Student: The target is the Immunity protein 30 domain-containing protein from Encephalitozoon.

Target sequence: MGSTQHREIGKIRKILSNLESRVNVKDSLAEFRDMMLLDSDNDLIILVLQRVHNILHTSHNSEYIEILLDIVHSEEAFDELFKIILNFASGMDLGKIMAKLKNANELMIFKYLKEIKNSGLFNGLSKEMDKRYVEILDTLE

Starting minibinder sequence: SKKIRKVKKLIEEFFKEYIKFVKEKIKKGINSEKVIKTIVFYGFILYLLIRLFFYLVRKYKEKKQ

Computed backbone of the complex, before any changes:
Amino acid sequence: MGSTQHREIGKIRKILSNLESRVNVKDSLAEFRDMMLLDSDNDLIILVLQRVHNILHTSHNSEYIEILLDIVHSEEAFDELFKIILNFASGMDLGKIMAKLKNANELMIFKYLKEIKNSGLFNGLSKEMDKRYVEILDTLE
Amino acid sequence: SKKIRKVKKLIEEFFKEYIKFVKEKIKKGINSEKVIKTIVFYGFILYLLIRLFFYLVRKYKEKKQ
Repeated sequence: MGSTQHREIGKIRKILSNLESRVNVKDSLAEFRDMMLLDSDNDLIILVLQRVHNILHTSHNSEYIEILLDIVHSEEAFDELFKIILNFASGMDLGKIMAKLKNANELMIFKYLKEIKNSGLFNGLSKEMDKRYVEILDTLE
Repeated sequence: SKKIRKVKKLIEEFFKEYIKFVKEKIKKGINSEKVIKTIVFYGFILYLLIRLFFYLVRKYKEKKQ
């Protein structure tokens, strides 16, 4: 109990240091995922998501997002991950995102649809789709 | 029921526009993985709208009891 807990704290400090230094980022995230699958800690997941958001570039990082999708289980953590996803959409595995949202609370779905509307994402793709999307959300309100 | 019928109609119109959008991108020679993933993202949005619609239908039926 005590020695195991001490080792995990040391591993977490190393992971956070690696993320801050941008060294071994993929391996560190994979190790973090494995730790959270064994014993999930939502506050730590949110901290790591915020660190990942600050250091990622669009061209390199869909694989990091795919790793993080495996461990996000709370609305607050998913809010942080979805902000990352919207900023780094290129190269993203949408199948994993759809699988995660498959059983999501419909209020969470409505919240995310409103965030997509407010992000301006649709403005660059199709005016007709944007118009109909906005009309649907206005009707649901 | 007025709200549900209106939302159903609006989602059907969104679906038609989605198909038109996809066909136009294909006609213009879309062949990049990035553009295909963008089209899948719009399909994902449609999926979420359909799920939300069925939730509304389910809640309406529960209220009628």

Tutor: All structures and binding effects here are computed predictions, not experimental measurements.

Student: In the binder, Phe14 rests against target Met129, Arg132, Tyr133 and Ile136, and Phe44 against target Ile97, Met98 and Leu101. What happens to affinity when the first trial mutates phenylalanine 14 to valine and phenylalanine 44 to lysine?

Tutor: Predicted affinity falls sharply, so the starting design remains our baseline. No reliable bound structure emerges. Valine may leave a hydrophobic patch underfilled, and lysine may repel target Lys102, but the effects cannot be separated.

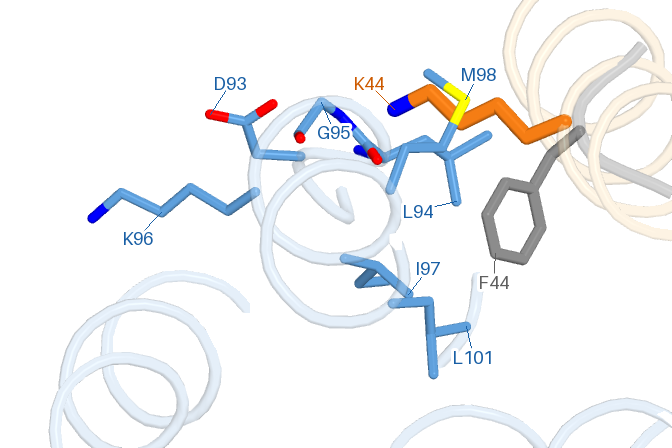
Phenylalanine 44 to lysine, overlaid on the earlier pose near target Ile97, Met98 and Leu101, with the old side chain gray, the new one orange and target residues blue. Throughout, dashed lines are the polar contacts of just the one model drawn; a bond that most other predictions lack is treated as absent in the text.

Student: Binder Leu10 touches target Glu135 and Ile136, while binder Glu17 forms a salt bridge with target Arg132, close to the like-charged Glu128. Which way do leucine 10 to tyrosine and glutamate 17 to glutamine shift affinity?

Tutor: Downward; affinity is predicted to drop. The binder's placement is uncertain, so crowding by tyrosine and loss of the salt bridge are only possible explanations.

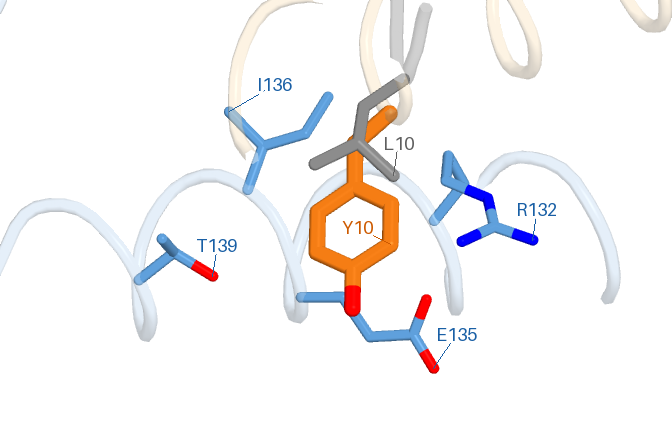
Leucine 10 to tyrosine, beside target Glu135 and Ile136.

Student: Binder Val7 meets target Thr139 and Leu140, and binder Leu49 meets target Tyr133 and Ile136. Would valine 7 to tyrosine with leucine 49 to valine hurt binding?

Tutor: Yes, the pair is predicted to hurt. There are no dependable new contacts to inspect. Tyrosine might be too bulky, or valine too short and less suited to a helix.

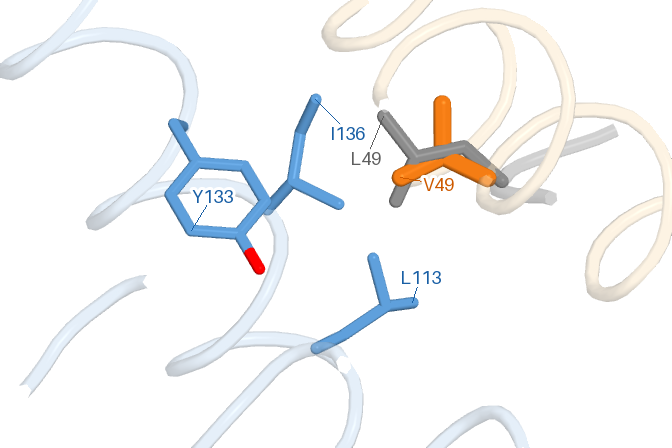
Leucine 49 to valine, near target Leu113, Tyr133 and Ile136.

Student: Back to binder Phe44, against target Ile97, Met98 and Leu101. Does phenylalanine 44 to glutamate leave affinity intact?

Tutor: Predicted affinity actually increases, and this becomes the baseline. Glu44 still touches target Met98 and gains a salt bridge with Lys102. The binder shifts, bringing its Tyr47 against that lysine too. Pairing a charge beside the hydrophobic patch probably helps, though the repositioning may contribute.

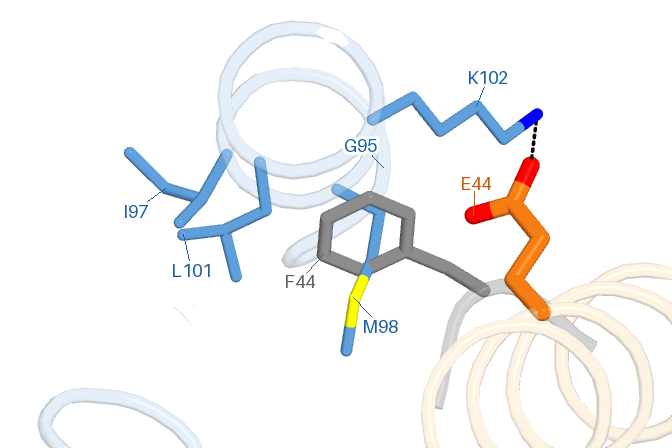
Phenylalanine 44 to glutamate, with target Met98, Leu101 and Lys102.

Student: Binder Glu17 now touches target Glu128 and Arg132, and binder Lys34 touches target Leu125. What is the impact on binding strength of glutamate 17 to leucine with lysine 34 to glutamate?

Tutor: Modelled binding strength probably decreases, so the baseline stays. Leu17 lies against target Glu128 and Met129, and Glu34 still reaches target Leu125. These contacts offer no clear explanation.

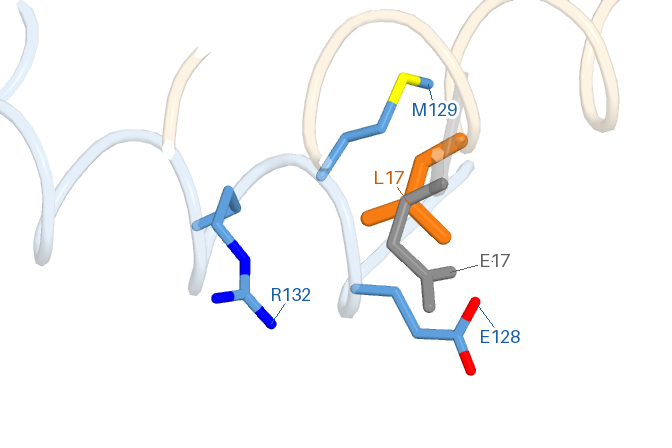
Glutamate 17 to leucine, near target Glu128, Met129 and Arg132.

Student: Binder Phe41 contacts target Leu94 and Met98, and binder Tyr55 contacts target Glu106 and Leu107. In what direction, if any, would phenylalanine 41 to methionine and tyrosine 55 to phenylalanine move binding?

Tutor: Strongly upward in the prediction, and both join the baseline. Met41 fits against target Leu94, Gly95 and Phe122, while Phe55 keeps tyrosine's partners. Flexible methionine may follow this surface better, and dropping the hydroxyl may make the ring easier to bury, but neither mutation can take sole credit.

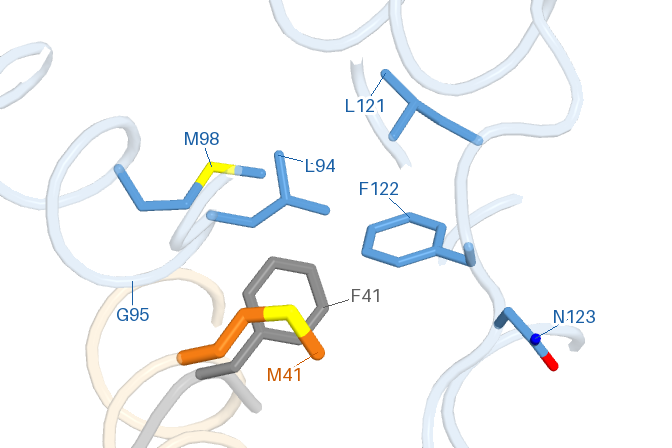
Phenylalanine 41 to methionine, among target Leu94, Gly95, Met98 and Phe122.

Student: Binder Tyr47 leans on target Lys102, while binder Phe53 has no consistent partner on the target. What happens to affinity with tyrosine 47 to glutamine and phenylalanine 53 to tyrosine?

Tutor: Computed affinity holds about steady, and neither mutation is kept. Gln47 hydrogen-bonds to target Lys102, perhaps making up for the lost ring contact. Tyr53 also stays out of the interface.

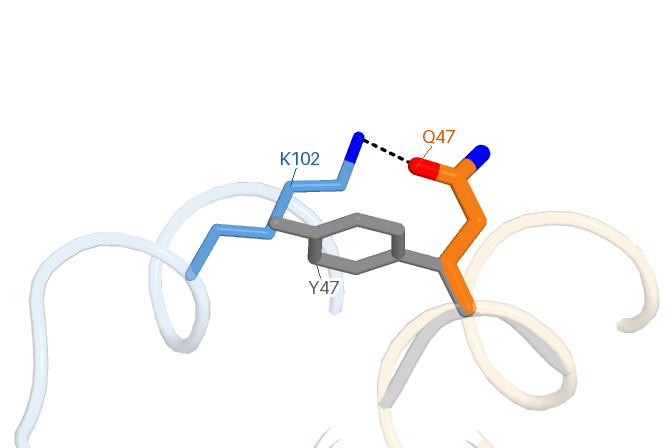
Tyrosine 47 to glutamine, beside target Lys102.

Student: Binder Leu48 sits among target Met98, Leu101, Lys102, Ile109 and Leu113. Binder Arg51 hydrogen-bonds to the target backbone at Lys102 and Ala104, touches Ile109 and forms a salt bridge with Glu106. Which way do leucine 48 to methionine and arginine 51 to glutamate shift affinity?

Tutor: Steeply downward, by prediction, with no trustworthy placement of the binder. Glutamate cannot donate those hydrogen bonds and would probably repel target Glu106, although methionine may also fit poorly.

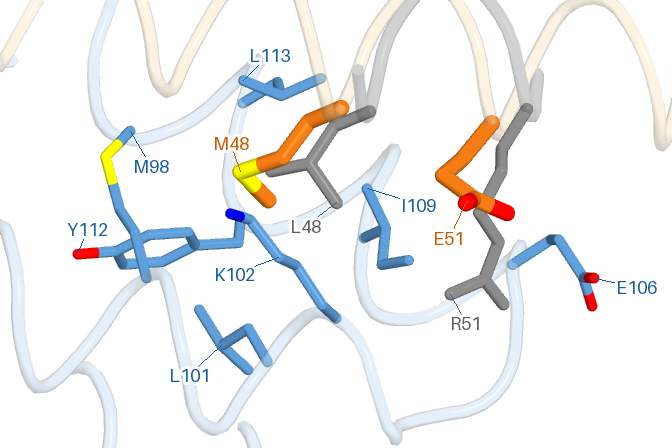
Leucine 48 to methionine and arginine 51 to glutamate, near target Leu101, Lys102, Glu106 and Ile109.

Student: Binder Met41 touches target Leu94, Gly95 and Phe122. Would methionine 41 to leucine hurt how the binder sticks?

Tutor: Yes, it is expected to hurt. Leu41 touches target Leu94 and Met98, as phenylalanine did, and misses Gly95 and Phe122. That suggests methionine's unbranched reach matters beyond its hydrophobicity.

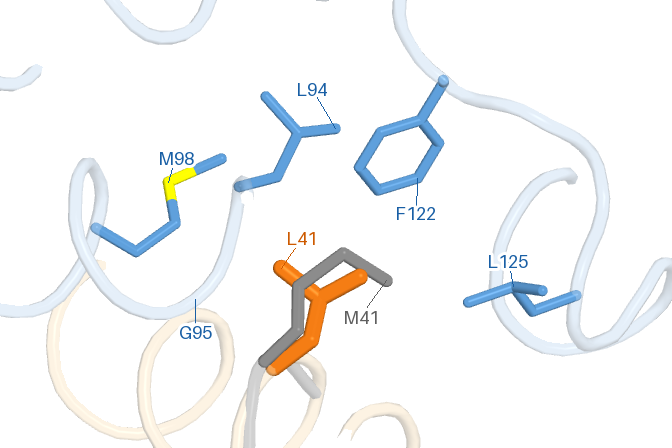
Methionine 41 to leucine, with target Leu94, Gly95, Met98 and Phe122.

Student: Binder Tyr42 lies against target Ser126 and Met129, hydrogen-bonding to Asp130 and the Ser126 backbone. Does tyrosine 42 to lysine leave affinity intact?

Tutor: No, predicted affinity drops greatly. Of those target partners, Lys42 retains only Met129, and the binder moves. A flexible, charged chain apparently cannot replace a ring that covers the surface while positioning a hydroxyl.

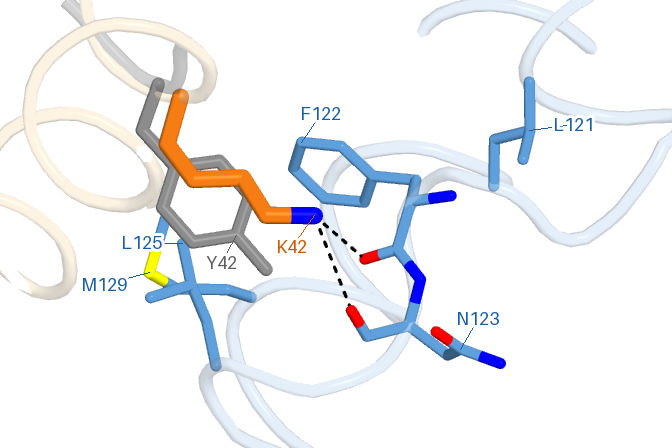
Tyrosine 42 to lysine near target Phe122, Leu125 and Met129, with the old binder overlaid on the new pose.

Student: Binder Leu10 touches target Glu135, Ile136 and Thr139, and binder Arg51 still holds the target's backbone and Glu106. What is the impact of leucine 10 to isoleucine with arginine 51 to histidine?

Tutor: Computed binding strength decreases greatly, and the bound arrangement is unresolved. Histidine is shorter than arginine and mostly neutral, so it probably loses that polar network. Isoleucine's different branching could add to the cost.

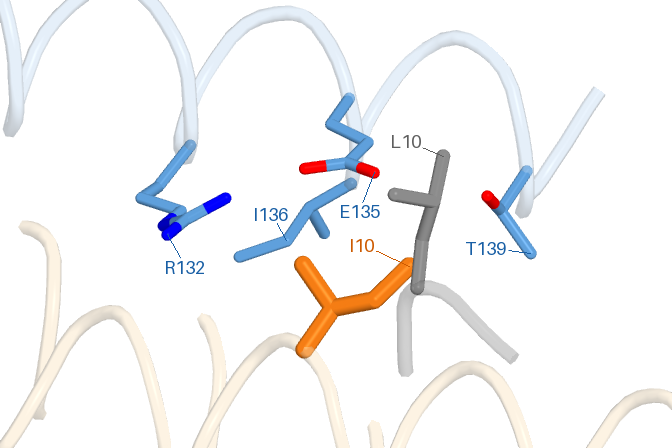
Leucine 10 to isoleucine, near target Glu135, Ile136 and Thr139.

Student: Binder Leu48 still occupies the pocket lined by target Met98, Leu101, Lys102, Ile109 and Leu113. In what direction, if any, would leucine 48 to tyrosine move binding?

Tutor: Downward, as modelled. Tyr48 gains hydrogen bonds to the target backbone at Met98 and Lys102 but loses Leu113. The new bonds seem not to repay a poorer fit in a largely hydrophobic pocket.

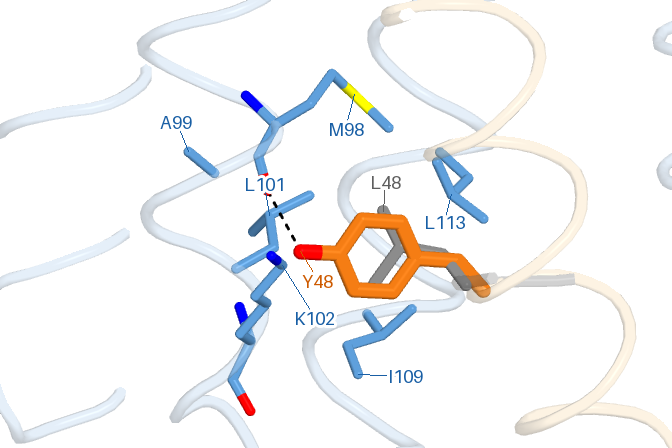
Leucine 48 to tyrosine, among target Met98, Lys102, Ile109 and Leu113.

Student: Binder Arg5 makes no lasting target contact, and binder Thr38 touches target Leu125. What happens to affinity with arginine 5 to glutamate and threonine 38 to glutamate?

Tutor: Predicted affinity rises, and both enter the baseline. Glu38 touches target Gly124 and Leu125 and hydrogen-bonds to the latter's backbone, a plausible source of the gain. Glu5 finds no target partner, but it could contribute by easing repulsion within this lysine-rich binder.

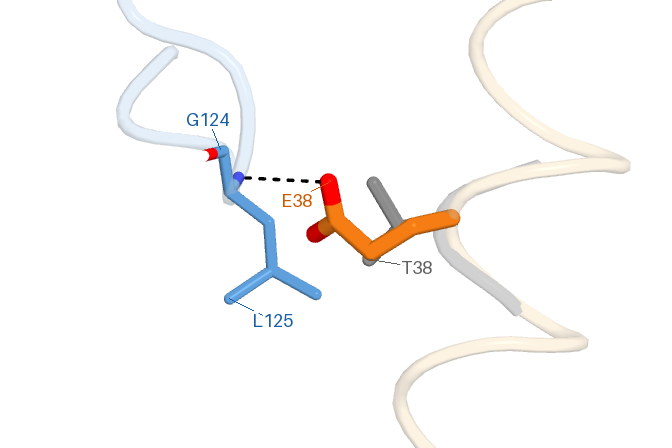
Threonine 38 to glutamate, beside target Gly124 and Leu125.

Student: Binder Glu17 now meets target Glu128 and Met129, and binder Phe55 meets target Glu106 and Leu107. Which way do glutamate 17 to leucine and phenylalanine 55 to leucine shift affinity?

Tutor: Downward; a large drop is predicted. Leu17 keeps the same neighbors, but Leu55 loses target Leu107 and the binder changes position. The missing ring may matter, though Leu17 also appeared in an earlier probable loss, and neither mutation is isolated.

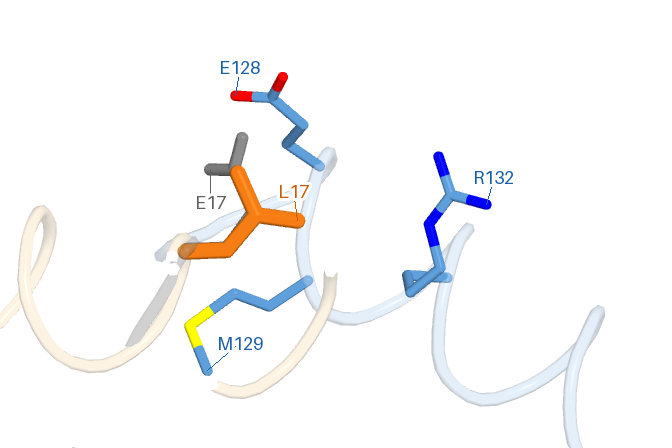
Glutamate 17 to leucine near target Glu128, Met129 and Arg132, with the old binder overlaid on the new pose.

Student: Binder Lys37 touches target Asp93, and binder Glu38 contacts target Gly124 and Leu125, with that backbone hydrogen bond. Would lysine 37 to tyrosine and glutamate 38 to isoleucine hurt binding?

Tutor: Yes, they are predicted to hurt badly. Tyr37 contacts target Leu94 instead, and Ile38 touches target Leu125 without the hydrogen bond. Losing that bond and a positive charge beside the aspartate could both contribute.

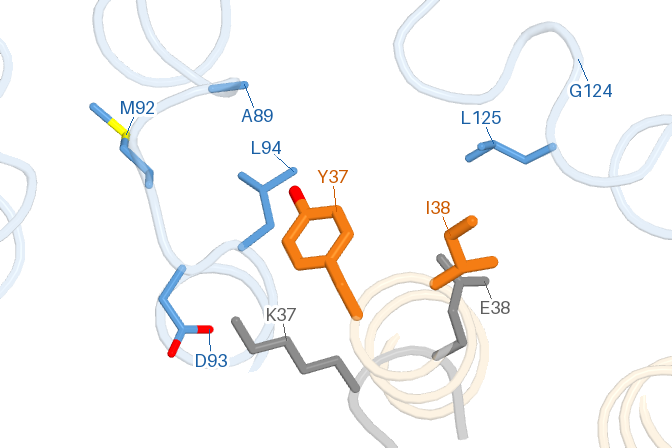
Lysine 37 to tyrosine and glutamate 38 to isoleucine, near target Asp93, Leu94, Gly124 and Leu125.

Student: The baseline still has Lys37 against target Asp93 and Tyr47 against target Lys102. Do lysine 37 to asparagine and tyrosine 47 to glutamate leave affinity intact?

Tutor: No, modelled affinity drops sharply. Asn37 only grazes target Asp93. Glu47 forms a salt bridge with target Lys102, but binder Glu44 no longer nestles against that lysine, and binder Arg58 loses its bridge to target Glu106. The new charge pair may not offset those losses.

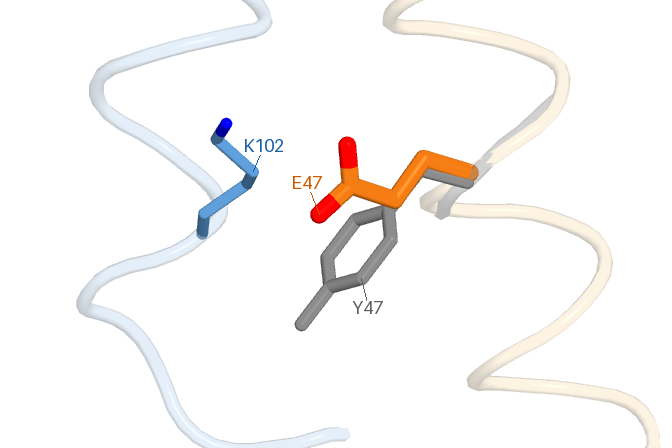
Tyrosine 47 to glutamate, beside target Lys102.

Student: Which design is best overall?

Tutor: The one combining arginine 5 to glutamate, threonine 38 to glutamate, phenylalanine 41 to methionine, phenylalanine 44 to glutamate and tyrosine 55 to phenylalanine. It is predicted to bind far better than the start, with a confidently modelled interface.

Final sequence: SKKIEKVKKLIEEFFKEYIKFVKEKIKKGINSEKVIKEIVMYGEILYLLIRLFFFLVRKYKEKKQ

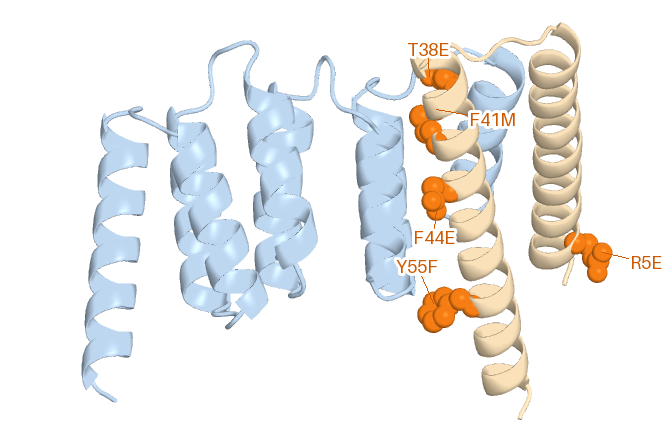
The final complex, with the target pale blue, the binder pale orange and side chains that differ from the start as orange spheres.

Student: What does this target want from a binder?

Tutor: The predictions favor a closely fitted hydrophobic center on the binder's second helix: flexible Met41 reaching target Gly95 and Phe122, Leu48 in the pocket by target Leu113, and Tyr42 covering target Met129 while hydrogen-bonding to Asp130. Beside them, they favor an acidic Glu44 paired with target Lys102. Single mutations support each of these choices.

Paired mutations suggest, less firmly, positive Arg51 and Lys37 facing target Glu106 and Asp93 respectively, a hydrogen-bond acceptor at binder position 38 for the target's Leu125 backbone, and an aromatic ring at binder position 55. On the first helix, hydrophobic Val7, Leu10 and Phe14 cover the target from Met129 to Leu140 and appear worth preserving.

The predictions argue against changing the size or branching of well-fitted hydrophobic residues, putting like charges opposite target Lys102 or Glu106, and adding a hydrogen bond or salt bridge at the expense of the surrounding fit.